Substitutions in a minibinder against a DUF5071 protein

The target was a DUF5071 domain-containing protein from Bacillaceae, possibly one domain of it.

Target sequence: MVQLLDDYLPRHKHDFERVTKLNNLDRGELLPLLPSLMEWMQDINWPIAREVAQLLLTYPEDIIHLIKIVLTTNDEPWKYWCLEYLVKTMPEELRAEFKEDLIRIAEKPTVGEKDEDLDELAKEIVNTLE

Starting minibinder: MKLSKLSEKEKRKVIRFLRWDLMRLLKELQWFLEKGADEEELEEVKSDFEFVEKELKENGQNADEYRKKFDEYMKRLEEQR

Co-folded model of the target and the binder:
């Protein structure tokens, strides 16, 4: 079982074939793969990254926790692409799940977060919440 | 395109993109260590890294931490061959 699921994961940055096959999995099959698929958000300019972002958004409630984990790291590009390509596209009630995280970044950014303009992006997203 | 013709905000974004490109290339080398890569893939990453590193330095930025990591990963890749 575990070995077969790993066979669905993209093997390289041009593996559109596997991304296409992932779109055919049901939620139960896709759910255990989501943590690995989040790694493709580390650079939105990787060829398959935007298609993986769309795949991740198939079940946006199921990636909220995963995005919050990314926000705890020191990987500023990963944080930026998750906010820009995942969080910003979510319905307001799901964007609101990140309110505390976004206010922290906007008001108390780390040095790396400020240097990479994550505080400005967080402010932008907070401004979309009512 | 020369940075001197850009607004301050635009200059900062170009420099950020260059830094993120170096980070991306280092992540690709890390994946090569884990999964293997052929000579063509390695040469492409090497050429891209040298180009982006040069652009970053020509715009007054320090790239030494990226170069150090690149050299470390390249040494490890050579040892696998």
């Amino acid at each position: 079982m575990v070995q077969l699921l790993d066979d669905y994961l993209p093997r390289h940055k041009h593996d559109f074939e596997r991304v296409t096959k992932l779109n055919n999995l049901d939620r139960g099959e896709l759910l255990p793969l989501l943590p690995s698929l989040m790694e493709w958000m580390q650079d939105i300019n990787w060829p398959i990254a935007r298609e993986v972002a769309q795949l991740l958004l198939t079940y946006p409630e199921d990636i909220i926790h995963l995005i919050k984990i990314v926000l705890t790291t020191n990987d500023e590009p990963w944080k930026y692409w998750c906010l820009e390509y995942l969080v910003k596209t979510m319905p307001e009630e799901l964007r609101a799940e990140f309110k505390e995280d976004l206010i922290r970044i906007a008001e108390k950014p780390t040095v790396g977060e400020k240097d990479e303009d994550l505080d400005e992006l967080a402010k932008e997203i907070v401004n979309t919440l009512e | 395109m020369k940075l001197s013709k850009l607004s301050e905000k635009e200059k900062r974004k170009v420099i950020r993109f260059l830094r993120w490109d170096l980070m991306r290339l280092l992540k690709e080398l890390q994946w090569f260590l884990e999964k293997g890569a052929d000579e063509e893939e390695l040469e492409e990453v090497k050429s891209d890294f040298e180009f982006v590193e040069k652009e970053l330095k020509e715009n007054g930025q320090n790239a030494d931490e990226y170069r150090k990591k690149f050299d470390e990963y390249m040494k490890r890749l050579e040892e696998q061959r």

All structures were computer models, and every effect on binding was predicted from them rather than measured.

We began with p.Met23Ile and p.Trp31Met in the binder's first helix. Met23 had rested on the target's Pro77, and Trp31 on its Trp40 and Trp46. The variant was expected to be a stronger binder and became the incumbent, our best design so far. Ile23 only grazed the proline, Met31 kept both tryptophan contacts, and the binder's Lys27 gained a hydrogen bond to the target's Gln42. Flexible methionine may fit well against those rings, though neither substitution was tested alone.

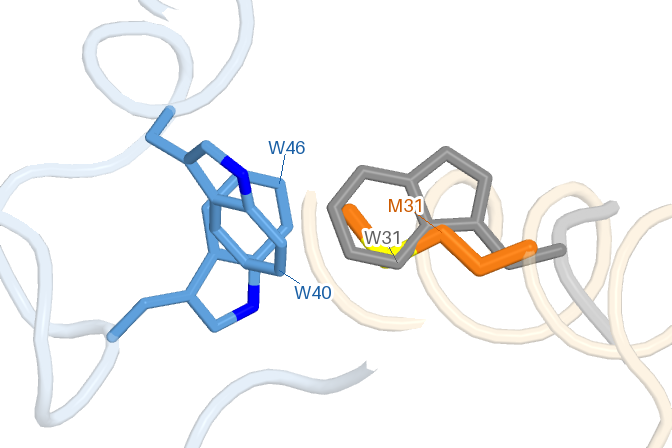
The p.Trp31Met site beside Trp40 and Trp46, with the old side chain gray, the new one orange and target residues blue. Throughout, dashed lines are the polar contacts of just the one model drawn; some don't hold up in repeat predictions, and the text doesn't count them.

Next came p.Trp20Met and p.Lys27Arg. Trp20 had packed against the target's Pro77, Tyr80, Trp81 and Glu116, hydrogen-bonding to the last. Lys27 had lain against the target's Gln42 and Trp46 and formed a salt bridge with Asp75. We expected a far weaker binder from this pair. No reliable pose emerged, perhaps because methionine lacks a flat ring or arginine fitted poorly.

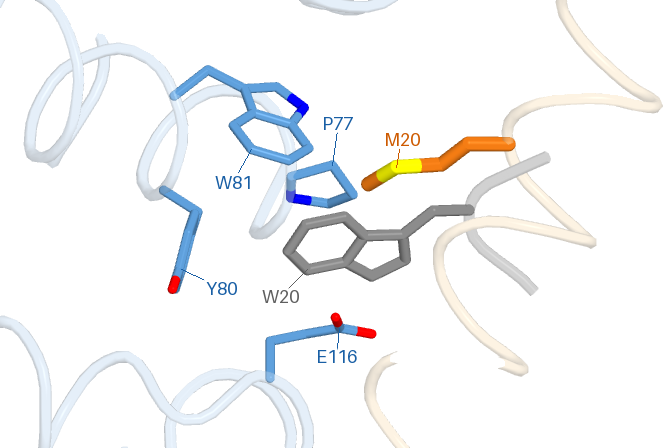
The p.Trp20Met site with the target's Pro77, Tyr80, Trp81 and Glu116.

The following variant combined p.Trp20Asn, at the same aromatic patch, with p.Arg24Lys. Arg24 had touched the target's Trp46 and paired with its Asp43. This too was expected to bind far more weakly, and it could not be placed with confidence. Small, polar asparagine probably covered the patch poorly, although the lysine may have contributed.

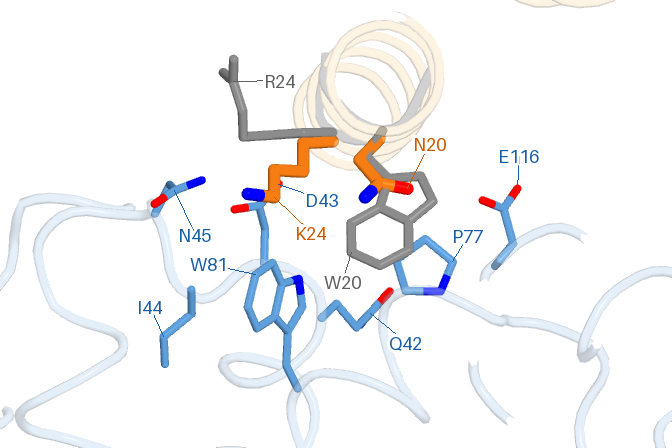
The p.Trp20Asn and p.Arg24Lys sites, laid onto the earlier pose, near the target's Asp43, Pro77 and Trp81.

Then came p.Met1Gln, p.Phe17Glu and p.Lys35Arg. Met1 and Phe17 had no lasting target contact, and Lys35 only brushed the target's Pro10 and Arg11. Expected to be a stronger binder, this variant took over with all three substitutions. Gln1 and Glu17 stayed clear of the target, while Arg35 additionally brushed its Glu39 and Trp40. Such faint contacts did not explain the gain.

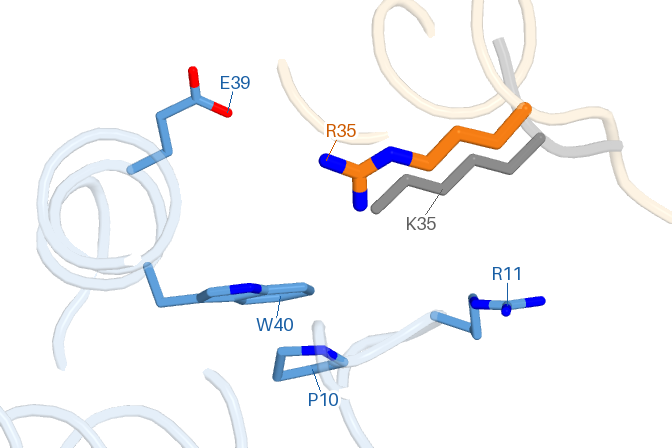
The p.Lys35Arg site with the target's Pro10, Arg11, Glu39 and Trp40.

With p.Arg12Ile and p.Ile23Gln, we replaced a salt bridge to the target's Asp117 and a light touch on its Pro77. The prediction was for a far weaker binder. Gln23 packed on the proline, but Ile12 found no steady partner. Losing the charge pair was a plausible cause, though not an isolated one.

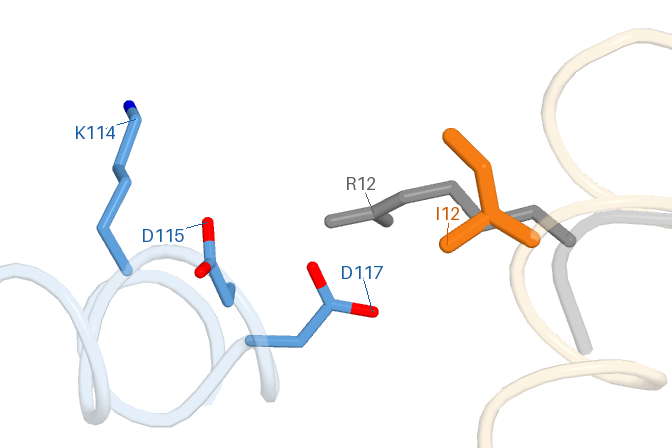
The p.Arg12Ile site with the target's Lys114, Asp115 and Asp117.

Another variant carried p.Arg19Met and p.Glu28Ser. Arg19 had paired with the target's Glu116. Glu28 had lain against the target's Lys13 and Trp46, making a salt bridge with the first and a hydrogen bond with the second. Binding was expected to be much weaker, and the pose was uncertain. Neutral replacements could preserve neither salt bridge, which may have been why.

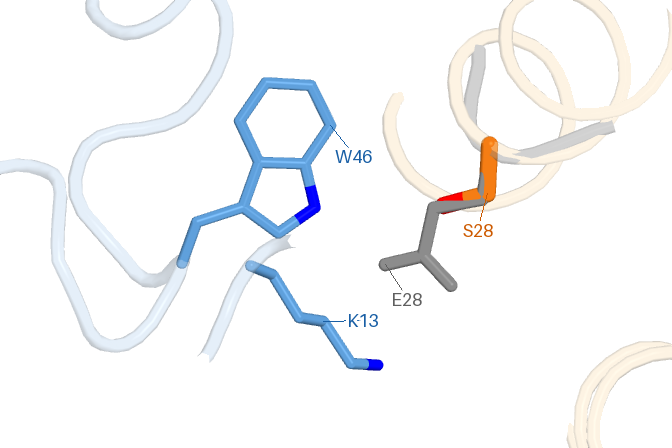
The p.Glu28Ser site, laid onto the earlier pose, with the target's Lys13 and Trp46.

We then tried p.Arg19Lys and p.Met31Glu, altering the partner of the target's Glu116 and the residue covering its Trp40 and Trp46. Again a far weaker binder was expected, with no dependable pose. Glutamate may have been too polar for the tryptophans, or lysine too short to replace arginine.

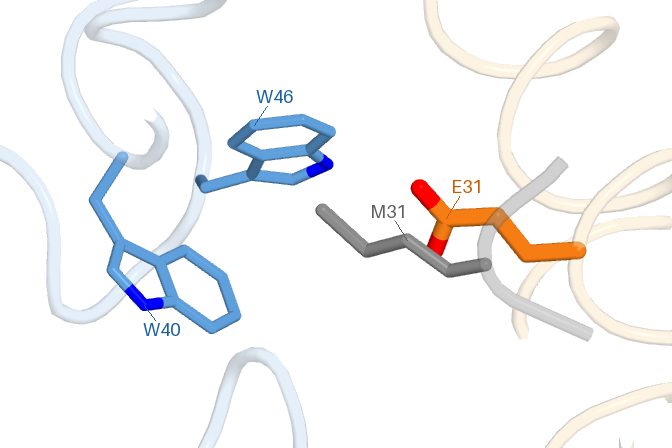
The p.Met31Glu site with the target's Trp40 and Trp46.

Next were p.Trp20Phe and p.Arg24Gly. Trp20 still occupied the target's patch around Tyr80, and Arg24 still contacted its Asp43 and Trp46. This variant was expected to be a stronger binder, and both substitutions were carried forward. Phe20 kept the packing without the hydrogen bond, and Gly24 scarcely met the target. The binder's Arg16 gained packing and a hydrogen bond with the target's Tyr80, and its Asp21 a hydrogen bond with the target's Asn45. Less bulk may have let the helix settle better, outweighing the lost salt bridge.

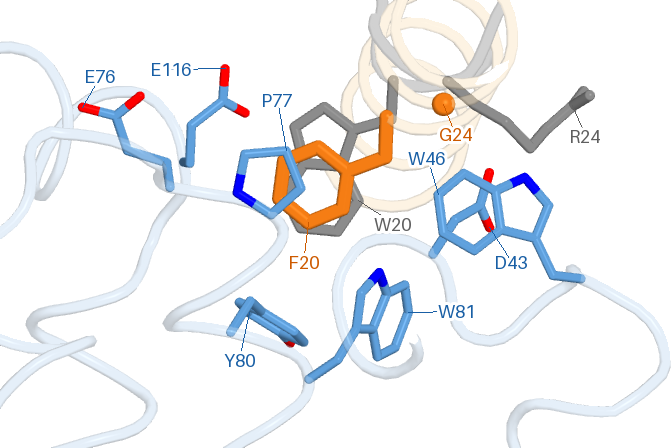
The p.Trp20Phe and p.Arg24Gly sites with the target's Asp43, Trp46, Pro77, Tyr80 and Trp81.

After that came p.Asp21Glu, p.Glu28Tyr and p.Glu41Gln. Asp21 had bonded to the target's Asn45 near the like-charged Asp43, Glu28 had held its Lys13 and Trp46, and Glu41, in the second helix, had grazed its His12. The variant was expected to be a comparable binder, so the incumbent stayed. Glu21 packed on Asn45, and Gln41 still grazed His12. Tyr28 lay against the target's Lys13, Trp40 and Trp46 and hydrogen-bonded to the Lys13 backbone. The binder's Asp48 replaced its Glu44 in pairing with that lysine. Gains and losses apparently balanced.

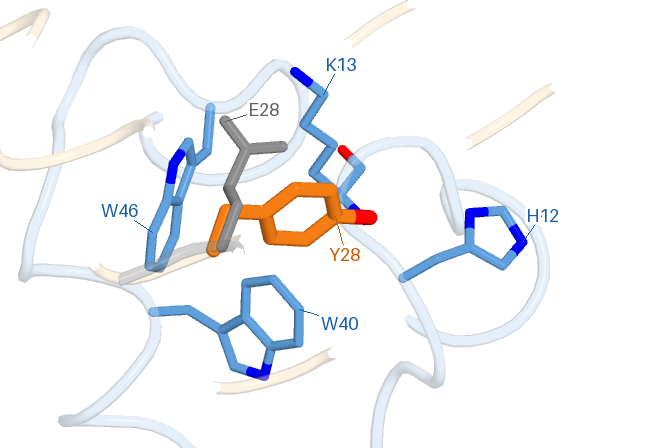
The p.Glu28Tyr site with the target's His12, Lys13, Trp40 and Trp46.

The substitutions p.Arg16Tyr and p.Arg19His followed. Arg16 had contacted the target's Tyr80 and Glu116 and paired with its Asp117, while Arg19 had paired with Glu116. A much weaker binder was expected, and no convincing pose was found. Removing two positive charges opposite an acidic stretch was the likely reason.

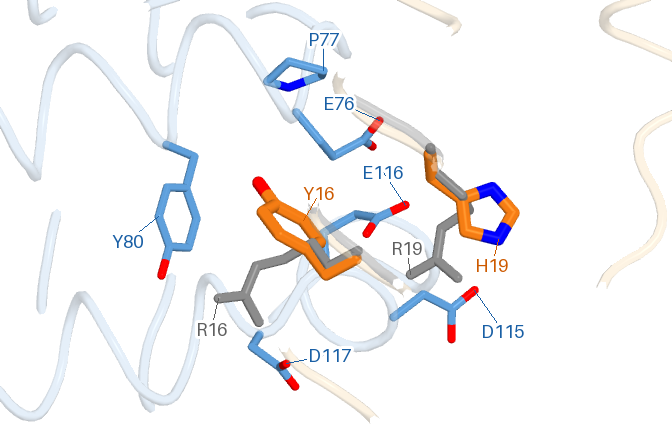
The p.Arg16Tyr and p.Arg19His sites, laid onto the earlier pose, with the target's Tyr80, Glu116 and Asp117.

We moved to p.Leu33Ile and p.Glu41Met. Leu33 had no steady target contact, and Glu41 only skimmed the target's His12. Predicted binding was essentially unchanged, and neither was kept. Ile33 stayed out of contact and Met41 packed on His12, suggesting that this peripheral contact added little.

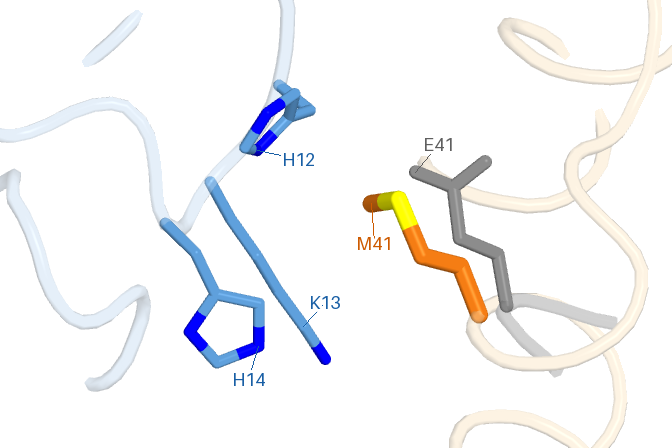
The p.Glu41Met site with the target's His12, Lys13 and His14.

Then we combined p.Asp21Gly, p.Glu28Asp and p.Lys54Arg. Asp21 had bonded to the target's Asn45, Glu28 had engaged its Lys13 and Trp46, and Lys54 had no regular partner. The result was expected to be a weaker binder. Gly21 and Arg54 made no steady contact. Asp28 kept the salt bridge and hydrogen bond but no longer packed on Trp46, and the binder's Glu44 lost its pairing with Lys13. Shorter reach, or a helix loosened by another glycine, could have been responsible.

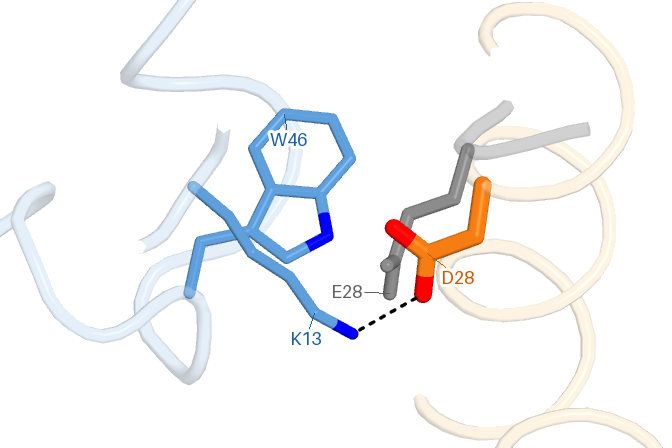
The p.Glu28Asp site with the target's Lys13 and Trp46.

Next came p.Gly24Lys and p.Glu44Asn. Gly24 had sat lightly against the target's Asp43 and Trp46, and Glu44 had paired with its Lys13. We expected this variant to bind far more weakly, and its placement was unreliable. Lysine may have crowded the interface, while asparagine could not supply the negative charge.

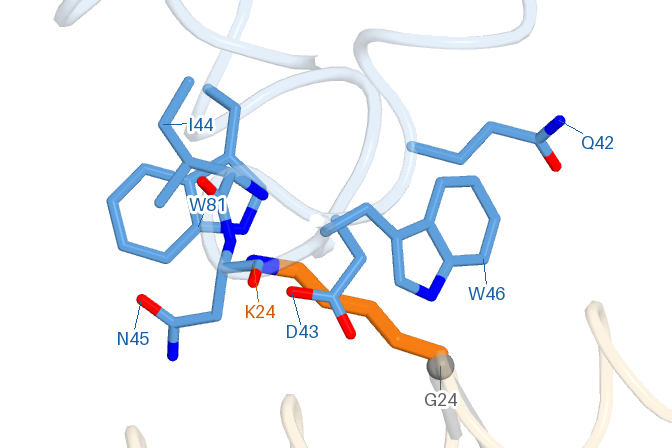
The p.Gly24Lys site, laid onto the earlier pose, with the target's Asp43, Asn45 and Trp46.

With p.Arg16Lys and p.Asp21Ala, we changed the residue spanning the target's Tyr80, Glu116 and Asp117 and the one bonded to its Asn45. The variant was expected to be neither a stronger nor a weaker binder, leaving the incumbent in place. Lys16 kept the Tyr80 and Glu116 contacts but lost the salt bridge, Ala21 just brushed the target's Asp43 and Asn45, and the binder's Asp48 paired with the target's Lys13. That new pair, or relief of the repulsion from Asp43, may have offset the losses.

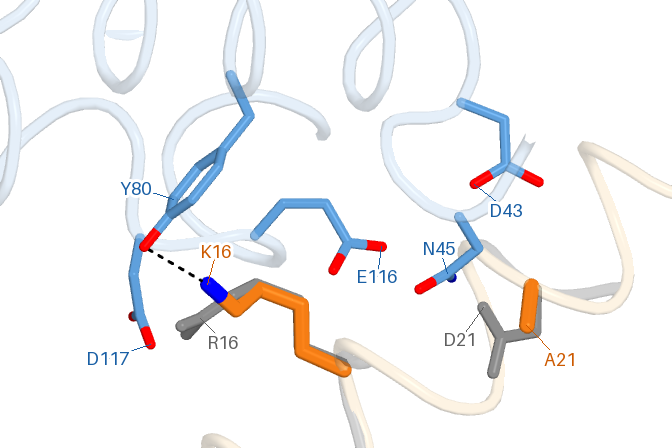
The p.Arg16Lys and p.Asp21Ala sites with the target's Asp43, Asn45, Tyr80, Glu116 and Asp117.

Another variant brought together p.Arg12Gly, p.Phe20Met and p.Glu28Gln. The old residues had engaged, respectively, the target's Asp117, its aromatic patch, and its Lys13 and Trp46. It was expected to be a far weaker binder and had no trustworthy pose. Two charges and a ring disappeared together, so the cause could not be narrowed down.

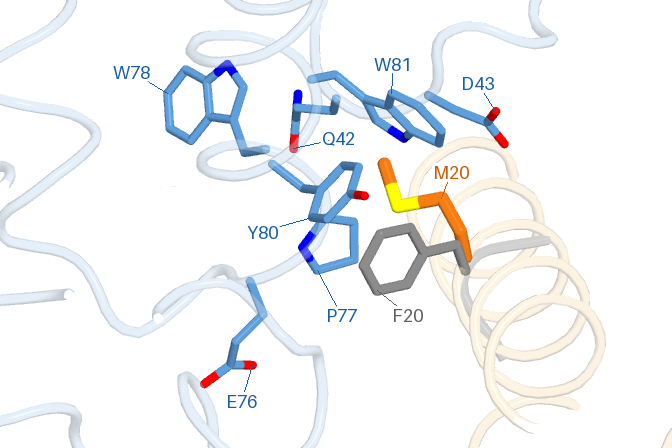
The p.Phe20Met site, laid onto the earlier pose, with the target's Pro77, Tyr80 and Trp81.

Then came p.Arg12Met and p.Lys27Tyr. Arg12 had paired with the target's Asp117, and Lys27 with its Asp75, besides contacting Gln42 and Trp46. Much weaker binding was predicted, with no settled pose. Both aspartates presumably went without their positive partners.

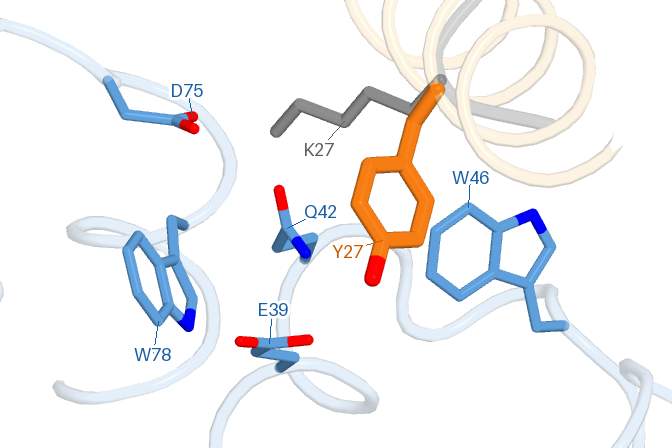
The p.Lys27Tyr site, laid onto the earlier pose, with the target's Gln42, Trp46 and Asp75.

We also tried p.Ile23Leu, p.Gly24Arg and p.Glu41Asn. Ile23 now packed on the target's Pro77, Gly24 grazed its Asp43 and Trp46, and Glu41 its His12. The expectation was a far weaker binder. Leu23 kept the proline contact, Asn41 lost touch, and Arg24 regained its packing and salt bridge. However, the binder's Asp21, Lys27 and Glu44 lost their bonds to the target's Asn45, Gln42 and Lys13, respectively. Bulk at position 24 may have disturbed several contacts to make one.

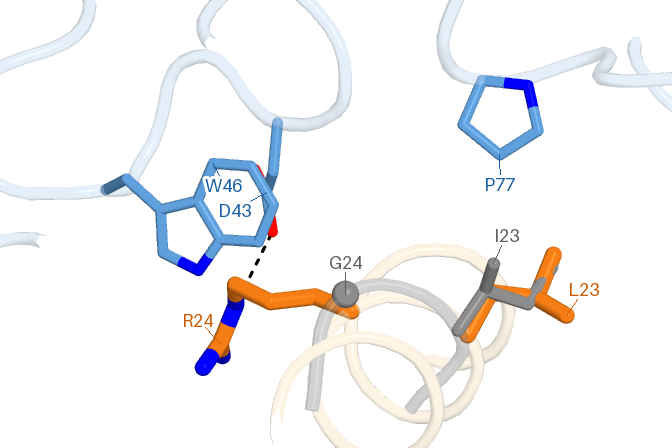
The p.Gly24Arg and p.Ile23Leu sites with the target's Asp43, Trp46 and Pro77.

The pair p.Arg19Ala and p.Lys27Arg altered the salt bridges to the target's Glu116 and Asp75. This variant was also expected to be a much weaker binder, and its pose remained unresolved. Alanine could not form the first bridge, and arginine may have lacked lysine's fit at the second.

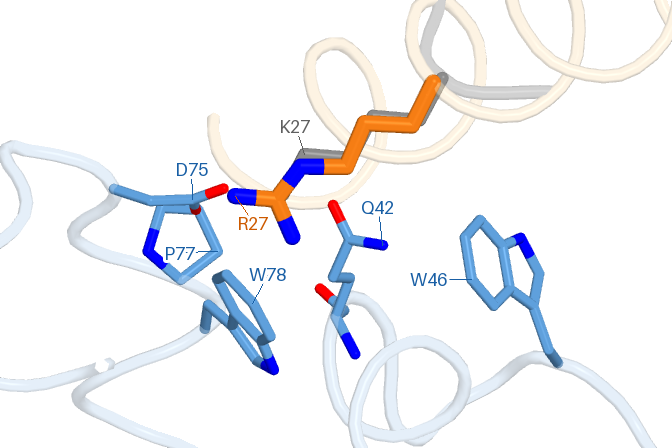
The p.Lys27Arg site, laid onto the earlier pose, with the target's Gln42, Trp46 and Asp75.

We then made p.Phe20Asp and p.Glu44Ala. Phe20 had covered the target's aromatic patch, and Glu44 had paired with its Lys13. A far weaker binder was expected, without a credible pose. Aspartate probably suited neither the rings nor the target's nearby Glu116, and alanine removed a charge pair.

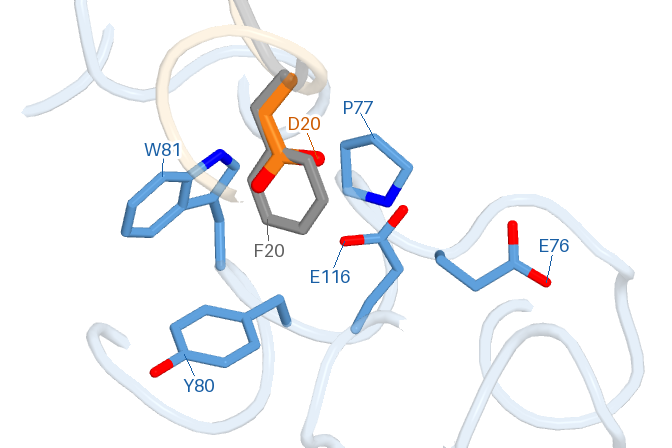
The p.Phe20Asp site, laid onto the earlier pose, with the target's Pro77, Tyr80, Trp81 and Glu116.

The best design overall was therefore the incumbent carrying p.Met1Gln, p.Phe17Glu, p.Trp20Phe, p.Met23Ile, p.Arg24Gly, p.Trp31Met and p.Lys35Arg. It was expected to be a far stronger binder than the starting design, and its interface was modelled with confidence.

Final minibinder: QKLSKLSEKEKRKVIRELRFDLIGLLKELQMFLERGADEEELEEVKSDFEFVEKELKENGQNADEYRKKFDEYMKRLEEQR

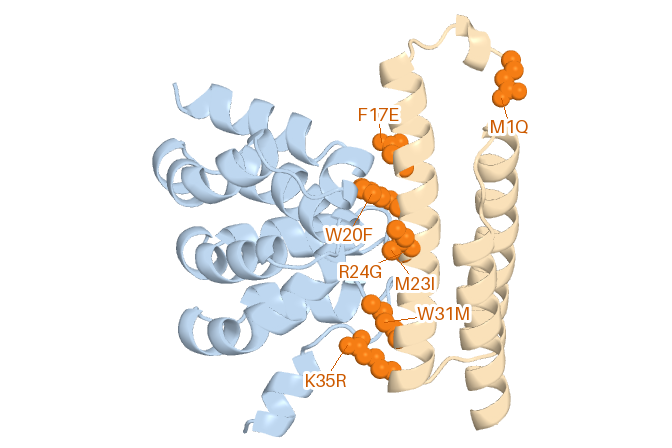
The final complex, with the target pale blue, the binder pale orange and side chains that differ from the start as orange spheres.

Since substitutions always came in groups, the lessons for each position were inferences. The predictions favored a first helix with a nonpolar core: an aromatic ring at 20 against the target's Pro77, Tyr80 and Trp81, isoleucine at 23 on its Pro77, and methionine at 31 over its Trp40 and Trp46. Alongside Phe20, they favored glycine at 24.

Around that core, they favored complementary charges. The binder's Arg12, Arg16 and Arg19 faced the target's Glu116 and Asp117, with lysine tolerated at 16, and its Lys27 met the target's Asp75. Glutamates at binder positions 28 and 44 held the target's Lys13, with tyrosine tolerated at 28. Positions 21 and 41 allowed some variety. The changes to avoid, on these predictions, were losing the ring at 20, adding a long side chain at 24, putting an acid at 31, and replacing Arg12, Arg19, Lys27 or Glu44.